# Designing a minibinder for ribulose-phosphate 3-epimerase

How can a small protein match a surface that mixes charge with grease? This site on ribulose-phosphate 3-epimerase from the Parcubacteria group sets glutamates and arginines beside exposed nonpolar side chains. Covering nonpolar groups is generally favorable, but taking water away from a charge is costly unless a partner compensates.

Target sequence: MAQILPAINAETWDEAVKKIRLVEPYVDWVHLDVADGTFTPNTLWHQPLDLVGFQTKCHIEIHLMEDRPEERIEAWLIKPVHRVIVHYEVTHDFDLIARECRQSGIELGFSVAPQTSWTALKPFADRLALLQILAVPPGKGGQEFDRHNLSKIKHLRQAFPKANIEVDGGITPAIARECVRAGANMLVAGNYIFSHPSPKMAIRELAHA

The starting binder has 75 residues and two helices: MTRREAKLRRAGRARQTYARLAALYIKLAAELAGTPRGSPGNELRRRALQDAMETVEIMQARFRRALEEIRRAMS

The predicted pose of the binder on its target:
Amino acid sequence: MAQILPAINAETWDEAVKKIRLVEPYVDWVHLDVADGTFTPNTLWHQPLDLVGFQTKCHIEIHLMEDRPEERIEAWLIKPVHRVIVHYEVTHDFDLIARECRQSGIELGFSVAPQTSWTALKPFADRLALLQILAVPPGKGGQEFDRHNLSKIKHLRQAFPKANIEVDGGITPAIARECVRAGANMLVAGNYIFSHPSPKMAIRELAHA
Amino acid sequence: MTRREAKLRRAGRARQTYARLAALYIKLAAELAGTPRGSPGNELRRRALQDAMETVEIMQARFRRALEEIRRAMS
């Protein structure tokens, strides 16, 4: 059974909070998409100080889709954040990010975008809490899963039998089943959950796929 | 970009964030002072404000250390 993380893809903090409240009864983690336009064509909510004092029973994972995350990371390493995912393509000082996350007690994940080989993650895997495959172009929600990403999942699982492998982008029940069979154990889903009449049922369907 | 330029940019961002944290602390302290005691709702709000102020203090210490580290690395 895969762990399901609802993707909070919002332009404002108010919108993000509304989405979190809809799903927090049903999940242990929420995945917050963050983008300031430096790595992505669009801008999403990207104000880390909005998190100060925010209360939720969920663990928060930040998907930081921003250029040179080593210049930004310290502001995101705050309660209530439990994990930050940064992108291989735009990271220039991994050691700084890993040290800051370790010193803060916050988990670090590393993501590859569709054009980037899974092998990019190999040198870093032993210092990561999870490996993420972003299966759609970074930024916008609601995009379709590219099945070429299934081979990345298989290769990562073969190389790292015990790793947490997270797949983000275009997740539906059929895609979730394919990803789990390929070796994923964590699935990030946005549109399927939030466009569904019952977020609870959507989450259950994805988890049992 | 050179390593020195990257350190200067990181330091600049850290100083800006530190200033914003100081302003946020003052705002939170004022909100706490303005929240009456006694009701369960007010006590919950007061606890949340105190937790937020503690988070700001932790962040301020982190940025203070980061700025000192950068200063030492550039000297």
């Amino acid at each position: 059974m895969a762990q399901i993380l609802p993707a909070i893809n919002a332009e404002t903090w108010d919108e993000a909070v509304k989405k979190i409240r809809l799903v927090e009864p049903y999940v242990d983690w929420v995945h917050l998409d963050v983008a300031d336009g430096t790595f992505t064509p669009n801008t999403l909510w990207h104000q880390p100080l909005d998190l100060v004092g925010f209360q939720t029973k969920c663990h928060i994972e930040i998907h930081l889709m921003e250029d040179r995350p080593e210049e930004r990371i310290e502001a995101w390493l705050i309660k209530p954040v439990h994990r930050v995912i940064v992108h291989y393509e735009v990271t220039h000082d991994f050691d700084l990010i890993a040290r800051e996350c370790r010193q803060s007690g916050i988990e670090l994940g590393f993501s590859v975008a569709p054009q980037t080989s899974w092998t990019a993650l190999k040198p870093f895997a032993d210092r990561l809490a999870l490996l993420q495959i972003l299966a759609v172009p970074p930024g916008k929600g609601g995009q379709e899963f590219d099945r070429h990403n299934l081979s990345k999942i298989k290769h990562l699982r073969q190389a790292f039998p015990k790793a947490n492998i997270e797949v983000d982008g275009g997740i539906t029940p059929a895609i979730a089943r394919e990803c789990v069979r390929a070796g994923a154990n964590m699935l990030v889903a946005g549109n399927y959950i939030f466009s569904h009449p019952s977020p609870k049922m959507a989450i259950r369907e994805l988890a049992h796929a | 970009m050179t390593r020195r330029e990257a350190k200067l940019r990181r330091a600049g961002r850290a100083r800006q964030t530190y200033a914003r944290l100081a302003a946020l602390y003052i705002k939170l302290a004022a909100e706490l002072a303005g929240t009456p005691r006694g009701s369960p709702g007010n006590e919950l709000r007061r606890r949340a404000l105190q937790d937020a102020m503690e988070t700001v203090e932790i962040m301020q210490a982190r940025f203070r250390r980061a700025l000192e580290e950068i200063r030492r690395a550039m000297s």

All structures and binding outcomes here are computed predictions, not laboratory measurements. Each candidate is built on the running best, initially the starting binder, and compared with it.

## Ala48His

Problem: The binder's Ala48, in helix 2, has no steady contact with the target. Suppose someone swaps in Ala48His. Would that be an upgrade for binding?

Solution: Yes, a predicted upgrade. His48 lies against the target's loop residue Gln55 and hydrogen-bonds to it. The polar ring probably helps by spanning a gap that alanine cannot. His48 is carried forward.

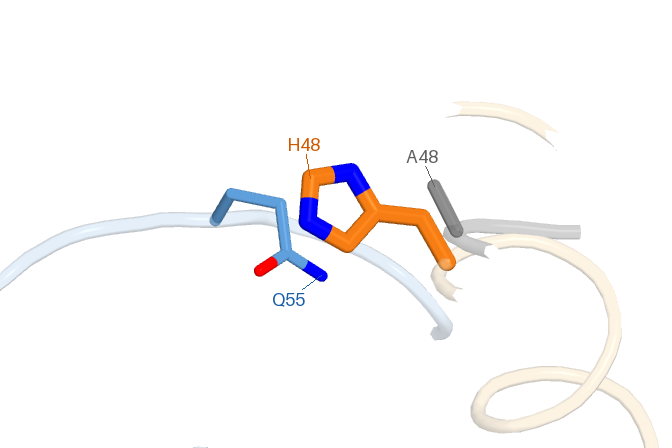
Ala48His beside the target's Gln55, with the old side chain gray, the new one orange and the target residue blue. Each close-up shows one of several predicted models, with close polar atoms joined by dashes; some don't hold up in repeat predictions, and the text doesn't count them.

## Ala52Lys

Problem: The binder's Ala52, in helix 2, only grazes the target's Val52 and Gly53. Should the Ala52Lys candidate be considered a downgrade from the running best?

Solution: Yes, it is modelled as a downgrade. Lysine makes fuller contact with the same loop residues, but neither offers an opposite charge, so it may shed water without compensation. Ala52 stays.

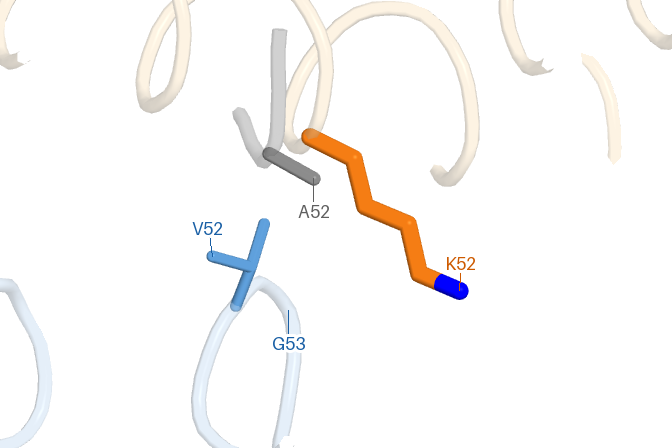
Ala52Lys with the target's Val52 and Gly53.

## Ala66Val

Problem: The binder's Ala66, in helix 2, just brushes the target's Glu74. Is Ala66Val expected to be affinity-enhancing or affinity-reducing?

Solution: It is expected to be enhancing. Valine settles against Glu74, probably filling spare room. Around the target's Glu71, the binder's Arg10 gains contact while its Arg13 loses a salt bridge. Val66 joins His48 in the running best.

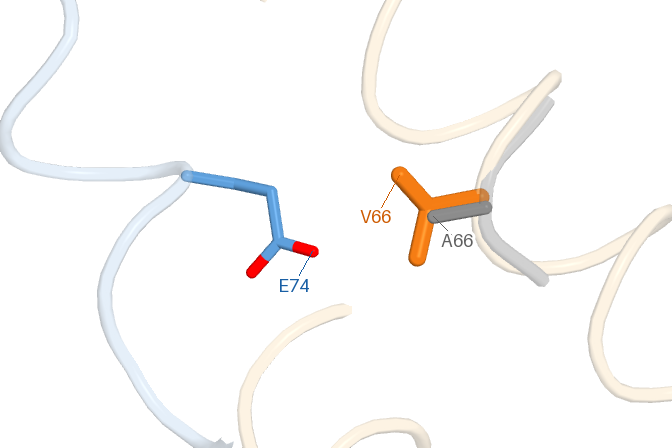
Ala66Val next to the target's Glu74.

## Met59Ala

Problem: The binder's Met59, in helix 2, rests against the target's Ala75 and Ile78. True or false: Met59Ala weakens binding.

Solution: True, predicted binding becomes far weaker. The candidate cannot be placed reliably on the target, so its contacts are unknown. A plausible reason is that alanine is too short to cover this nonpolar patch. Met59 stays.

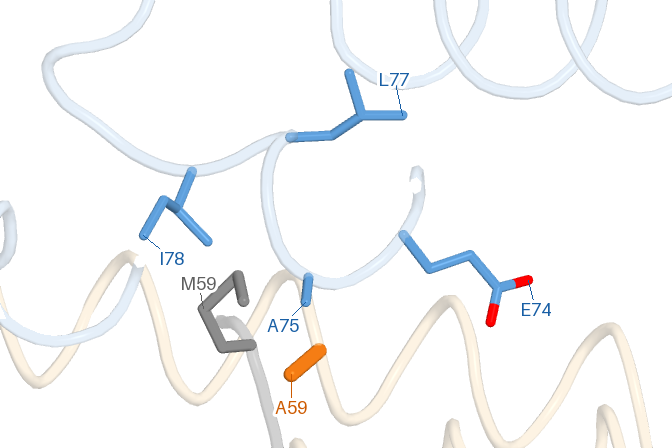
Met59Ala with the target's Glu74, Ala75, Leu77 and Ile78.

## Arg3Pro/Ala22Pro/Met59Ala

Problem: The binder's Arg3 and Ala22, in helix 1, make no lasting target contact, while its Met59 meets the target's Ala75 and Ile78. Suppose Arg3Pro/Ala22Pro/Met59Ala is present. Would this become a poorer binder?

Solution: Yes, a much poorer one is predicted. None of the new residues holds a contact. The binder's Phe63 and Val66 leave the target's Glu74, and Phe63 also leaves the target's Ala75. New contacts, including a salt bridge from the binder's Glu54 to the target's Lys79, do not compensate. Met59Ala could explain the loss alone, so the prolines cannot be judged here. The running best stands.

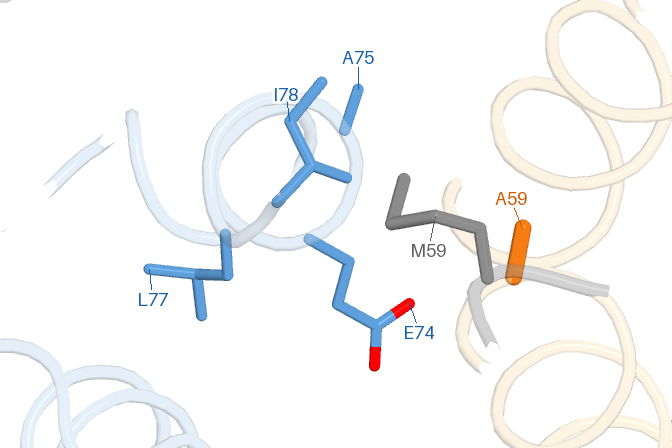
Met59Ala in this combination, with the target's Glu74, Ala75, Leu77 and Ile78.

## Arg9Leu

Problem: The binder's Arg9, in helix 1, lies against the target's Glu71. Is binding better after Arg9Leu, or not?

Solution: It is not; computed binding is far worse. Leucine scarcely reaches Glu71, although the binder's Arg13 regains its salt bridge there. A long, positive side chain probably suits this acidic neighbor better than a shorter, greasy one. Arg9 is kept.

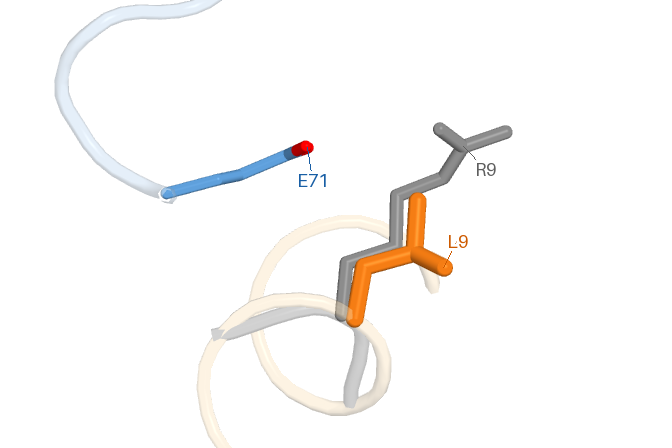
Arg9Leu beside the target's Glu71.

## Met1Glu/Ala6Asn/Arg62Val

Problem: The binder's terminal Met1 touches the target's Arg68, and Ala6 in helix 1 grazes the target's Glu71. The binder's Arg62, in helix 2, lies against the target's Glu74 and Leu77, hydrogen-bonding to their backbone and to the target's Ser104. Suppose someone swaps in Met1Glu/Ala6Asn/Arg62Val. Would that be an upgrade?

Solution: No, a predicted downgrade. Glu1 finds no steady partner, Asn6 hydrogen-bonds to the target's Arg68, and Val62 touches only the target's Glu74. Losing the hydrogen bonds of Arg62 is a plausible cause, but no substitution here is tested alone. None is kept.

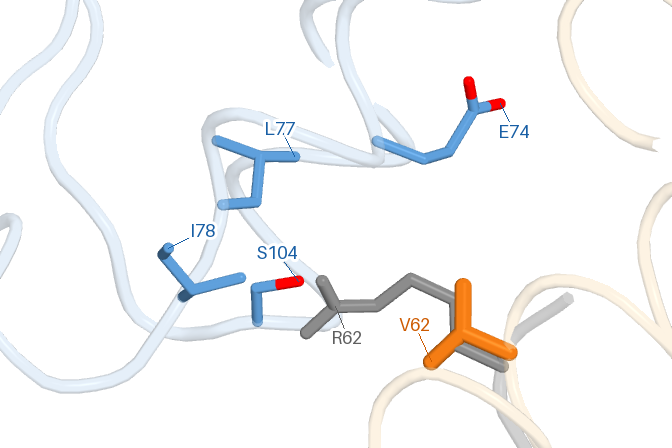
Arg62Val with the target's Glu74, Leu77, Ile78 and Ser104.

## Phe63Asn

Problem: The binder's Phe63, in helix 2, covers the target's Glu74 and Ala75. We would like to know whether Phe63Asn should be considered a downgrade from the running best.

Solution: Yes, a large downgrade is predicted. Asparagine makes no steady contact, and the binder's Arg9 and Arg10 no longer rest against the target's Glu71. The broad ring probably provides a seat on the target helix that a small amide cannot. Phe63 stays.

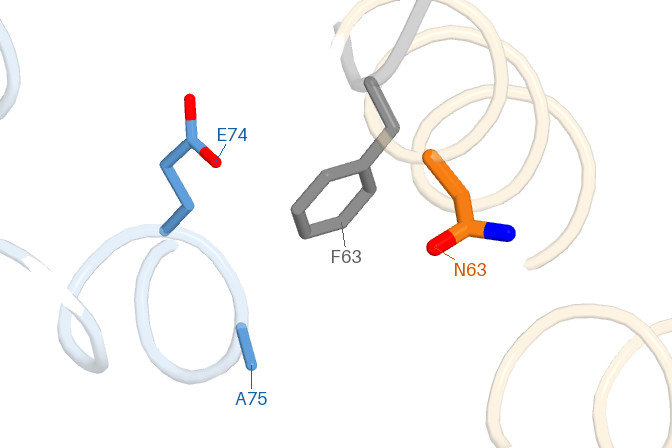
Phe63Asn with the target's Glu74 and Ala75.

## Arg3Pro

Problem: The binder's Arg3, at the start of helix 1, has no regular partner on the target. Is Arg3Pro alone expected to enhance or reduce affinity?

Solution: It is expected to do neither. Proline also stays clear of the target, and is probably tolerated because the first turn of a helix does not need the backbone NH that proline lacks. The running best is unchanged.

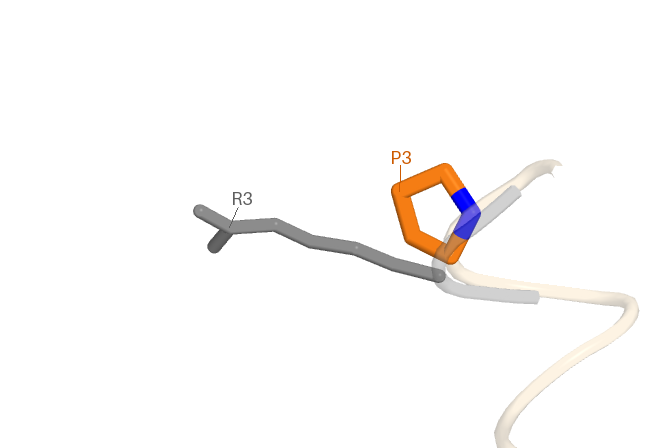
Arg3Pro, with no target residue near enough to draw.

## Arg9His/Arg13Gln/Arg62Leu

Problem: In the binder's helix 1, Arg9 and Arg13 touch the target's Glu71, and Arg13 also meets the target's like-charged Arg72. The binder's Arg62 hydrogen-bonds to the target's Glu74, Leu77 and Ser104. True or false: Arg9His/Arg13Gln/Arg62Leu makes a weaker binder.

Solution: True, it is modelled as far weaker. His9 and Gln13 lose contact, Leu62 merely skims the target's Glu74, and the binder shifts, breaking the salt bridge from its Glu69 to the target's Arg99. Removing so much positive charge near glutamates probably matters, though the blame cannot be apportioned. The arginines stay.

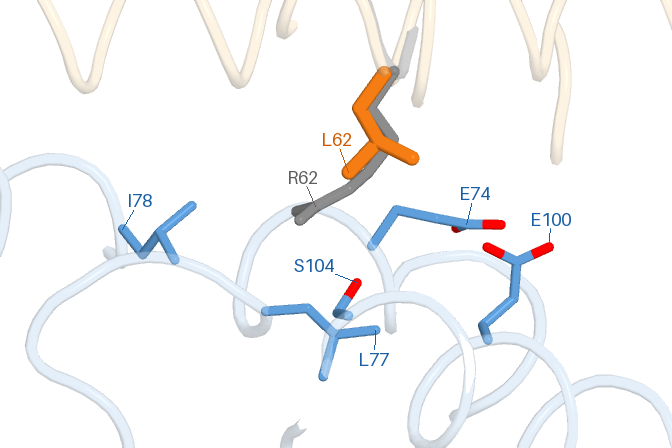
Arg62Leu with the target's Glu74, Leu77, Ile78, Glu100 and Ser104.

## Ile26Ala

Problem: The binder's Ile26, in helix 1, makes no persistent target contact. Suppose Ile26Ala is present. Would the binder become poorer?

Solution: No, it is predicted to be about as good as before. Alanine makes no contact either, which suggests that the interface does not depend on bulk here. The running best keeps Ile26.

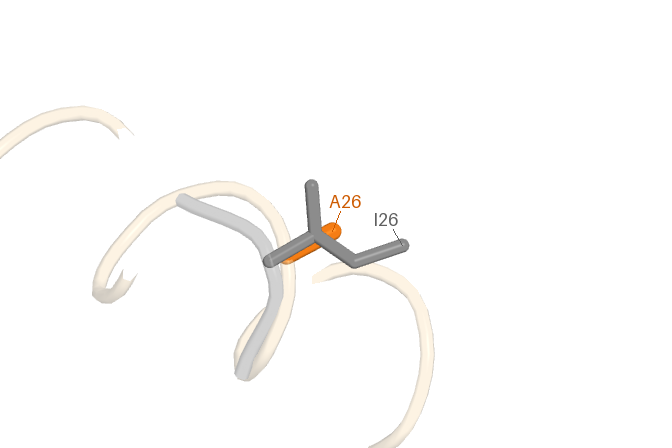
Ile26Ala, with no target residue close enough to show.

## Arg10Gly

Problem: The binder's Arg10, in helix 1, forms salt bridges with the target's Glu74 and Glu100, touches its Glu71 and Leu96, and sits near its Arg99. Is binding better after Arg10Gly, or not?

Solution: It is not; predicted binding is much worse. Glycine keeps none of these contacts, and the binder's Arg65 also loses a salt bridge to the target's Glu100. Lost charge pairing is a likely cause, and glycine may loosen the helix too. Arg10 stays.

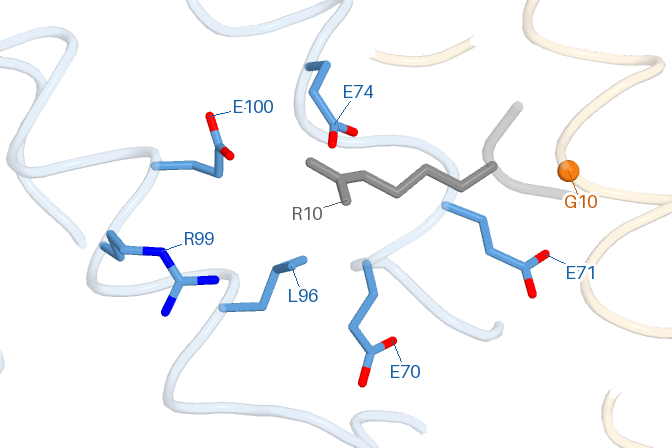
Arg10Gly with the target's Glu70, Glu71, Glu74, Leu96, Arg99 and Glu100.

## Arg3Pro/Ala22Pro/Met74Leu

Problem: The binder's Arg3 and Ala22 in helix 1, and Met74 at the end of helix 2, all lack steady target contacts. Suppose someone swaps in Arg3Pro/Ala22Pro/Met74Leu. Would that be an upgrade?

Solution: Yes, a computed upgrade, although the new residues make no steady contact either. The binder's Arg13 regains its salt bridge to the target's Glu71, its Leu24 reaches the target's Leu49, and its Met59 leaves the target's Ala75. The contacts do not clearly explain the gain. Pro22 might bend helix 1, but its effect is not isolated. All three substitutions are carried forward.

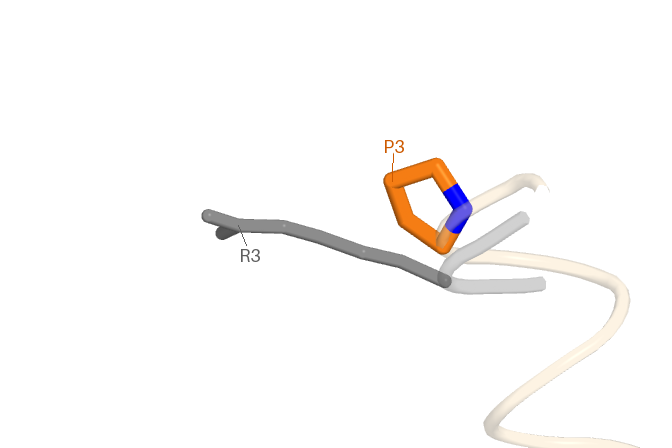
Arg3Pro in this combination, with no target residue near enough to draw.

## His48Gln/Met59Ala/Phe63His

Problem: Along the binder's helix 2, His48 hydrogen-bonds to the target's Gln55, Met59 now touches the target's Leu49 and Ile78, and Phe63 covers the target's Glu74 and Ala75. Should His48Gln/Met59Ala/Phe63His be considered a downgrade from the running best?

Solution: Yes, a severe predicted downgrade. Gln48 preserves the hydrogen bond, but Ala59 hardly reaches Leu49 and His63 has no steady partner. The binder's Arg10 also loses its salt bridge to the target's Glu74. Earlier single substitutions at 59 and 63 point to lost nonpolar contact as the likely cause. The running best stands.

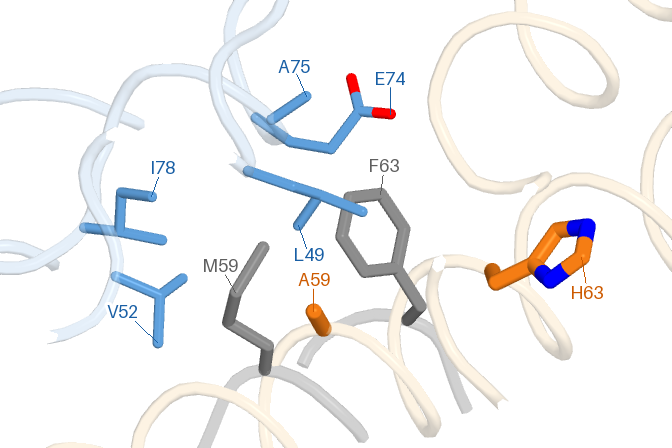
Met59Ala and Phe63His with the target's Leu49, Val52, Glu74, Ala75 and Ile78.

## Val66Met

Problem: The binder's Val66, in helix 2, sits against the target's Glu74. Is Val66Met expected to be affinity-enhancing or affinity-reducing?

Solution: It is expected to be neither. Methionine keeps that contact, while the binder's Arg62 and Arg65 lose their links to the target's Ser104 and Glu100, respectively. Either nonpolar side chain seems large enough to fill the space. Val66 stays.

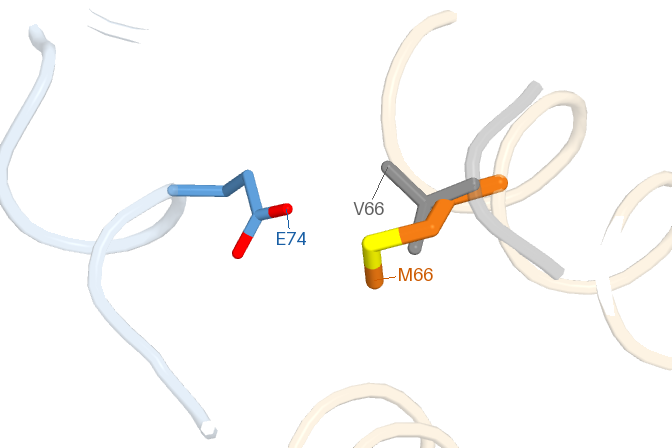
Val66Met beside the target's Glu74.

## Arg65Ala

Problem: The binder's Arg65, in helix 2, forms a salt bridge with the target's Glu100, close to the target's Arg99. True or false: Arg65Ala weakens binding.

Solution: False; predicted binding barely shifts. Alanine makes no contact, the binder's Arg10 loses its bridge to Glu100, and its Arg62 loses some contact with the target's Leu77 and Ser104. Relief of repulsion from Arg99 may offset these losses. The running best is unchanged.

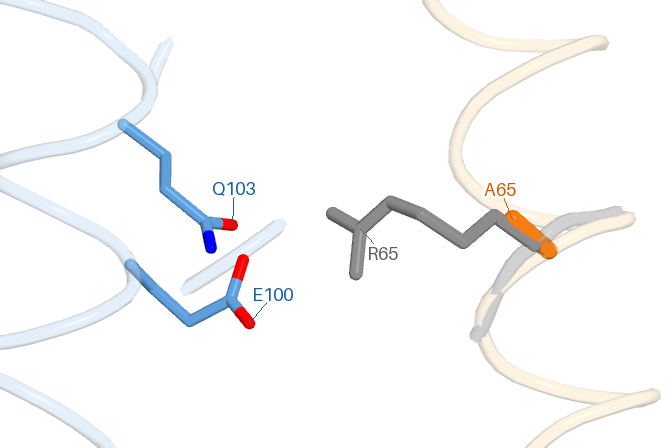
Arg65Ala with the target's Glu100 and Gln103.

## Ala48His/Ala66Val/Arg3Pro/Ala22Pro/Met74Leu

The overall best carries these five substitutions. It is predicted to bind far better than the starting binder, and its interface is modelled with confidence.

Final sequence: MTPREAKLRRAGRARQTYARLPALYIKLAAELAGTPRGSPGNELRRRHLQDAMETVEIMQARFRRVLEEIRRALS

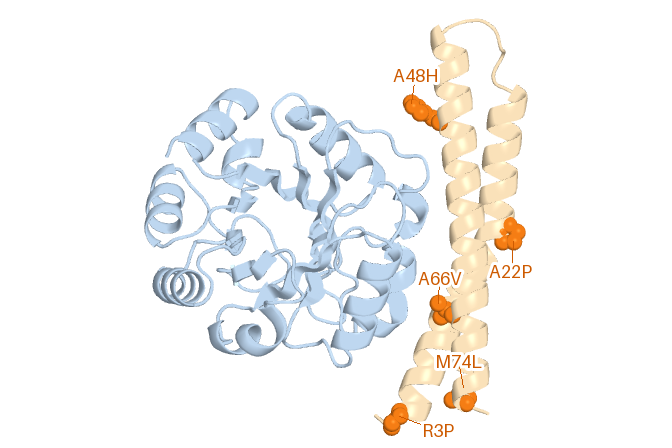
The final complex, with the target pale blue, the binder pale orange and side chains that differ from the start as orange spheres.

## What this target wants from a binder

The predictions favor nonpolar bulk in the middle of the binder's helix 2: Met59 against the target's Leu49 and Ile78, and Phe63 over the target's Glu74 and Ala75. On helix 1, they favor long, positive side chains, with Arg9 and Arg10 facing the target's acidic patch around Glu71 and Glu74. The binder's Arg13 and Arg62 also appear useful, though that evidence comes only from combined substitutions.

At the edges, predicted binding benefits from histidine at binder position 48, reaching the target's Gln55, and from valine or methionine at binder position 66. The binder's Pro3, Pro22 and Leu74 are favored as a set, while its positions 26 and 65 tolerate alanine.

The predictions argue against lysine at binder position 52, against stripping the arginines from 9 or 10, and against trading the large nonpolar side chains at 59 and 63 for small or polar ones.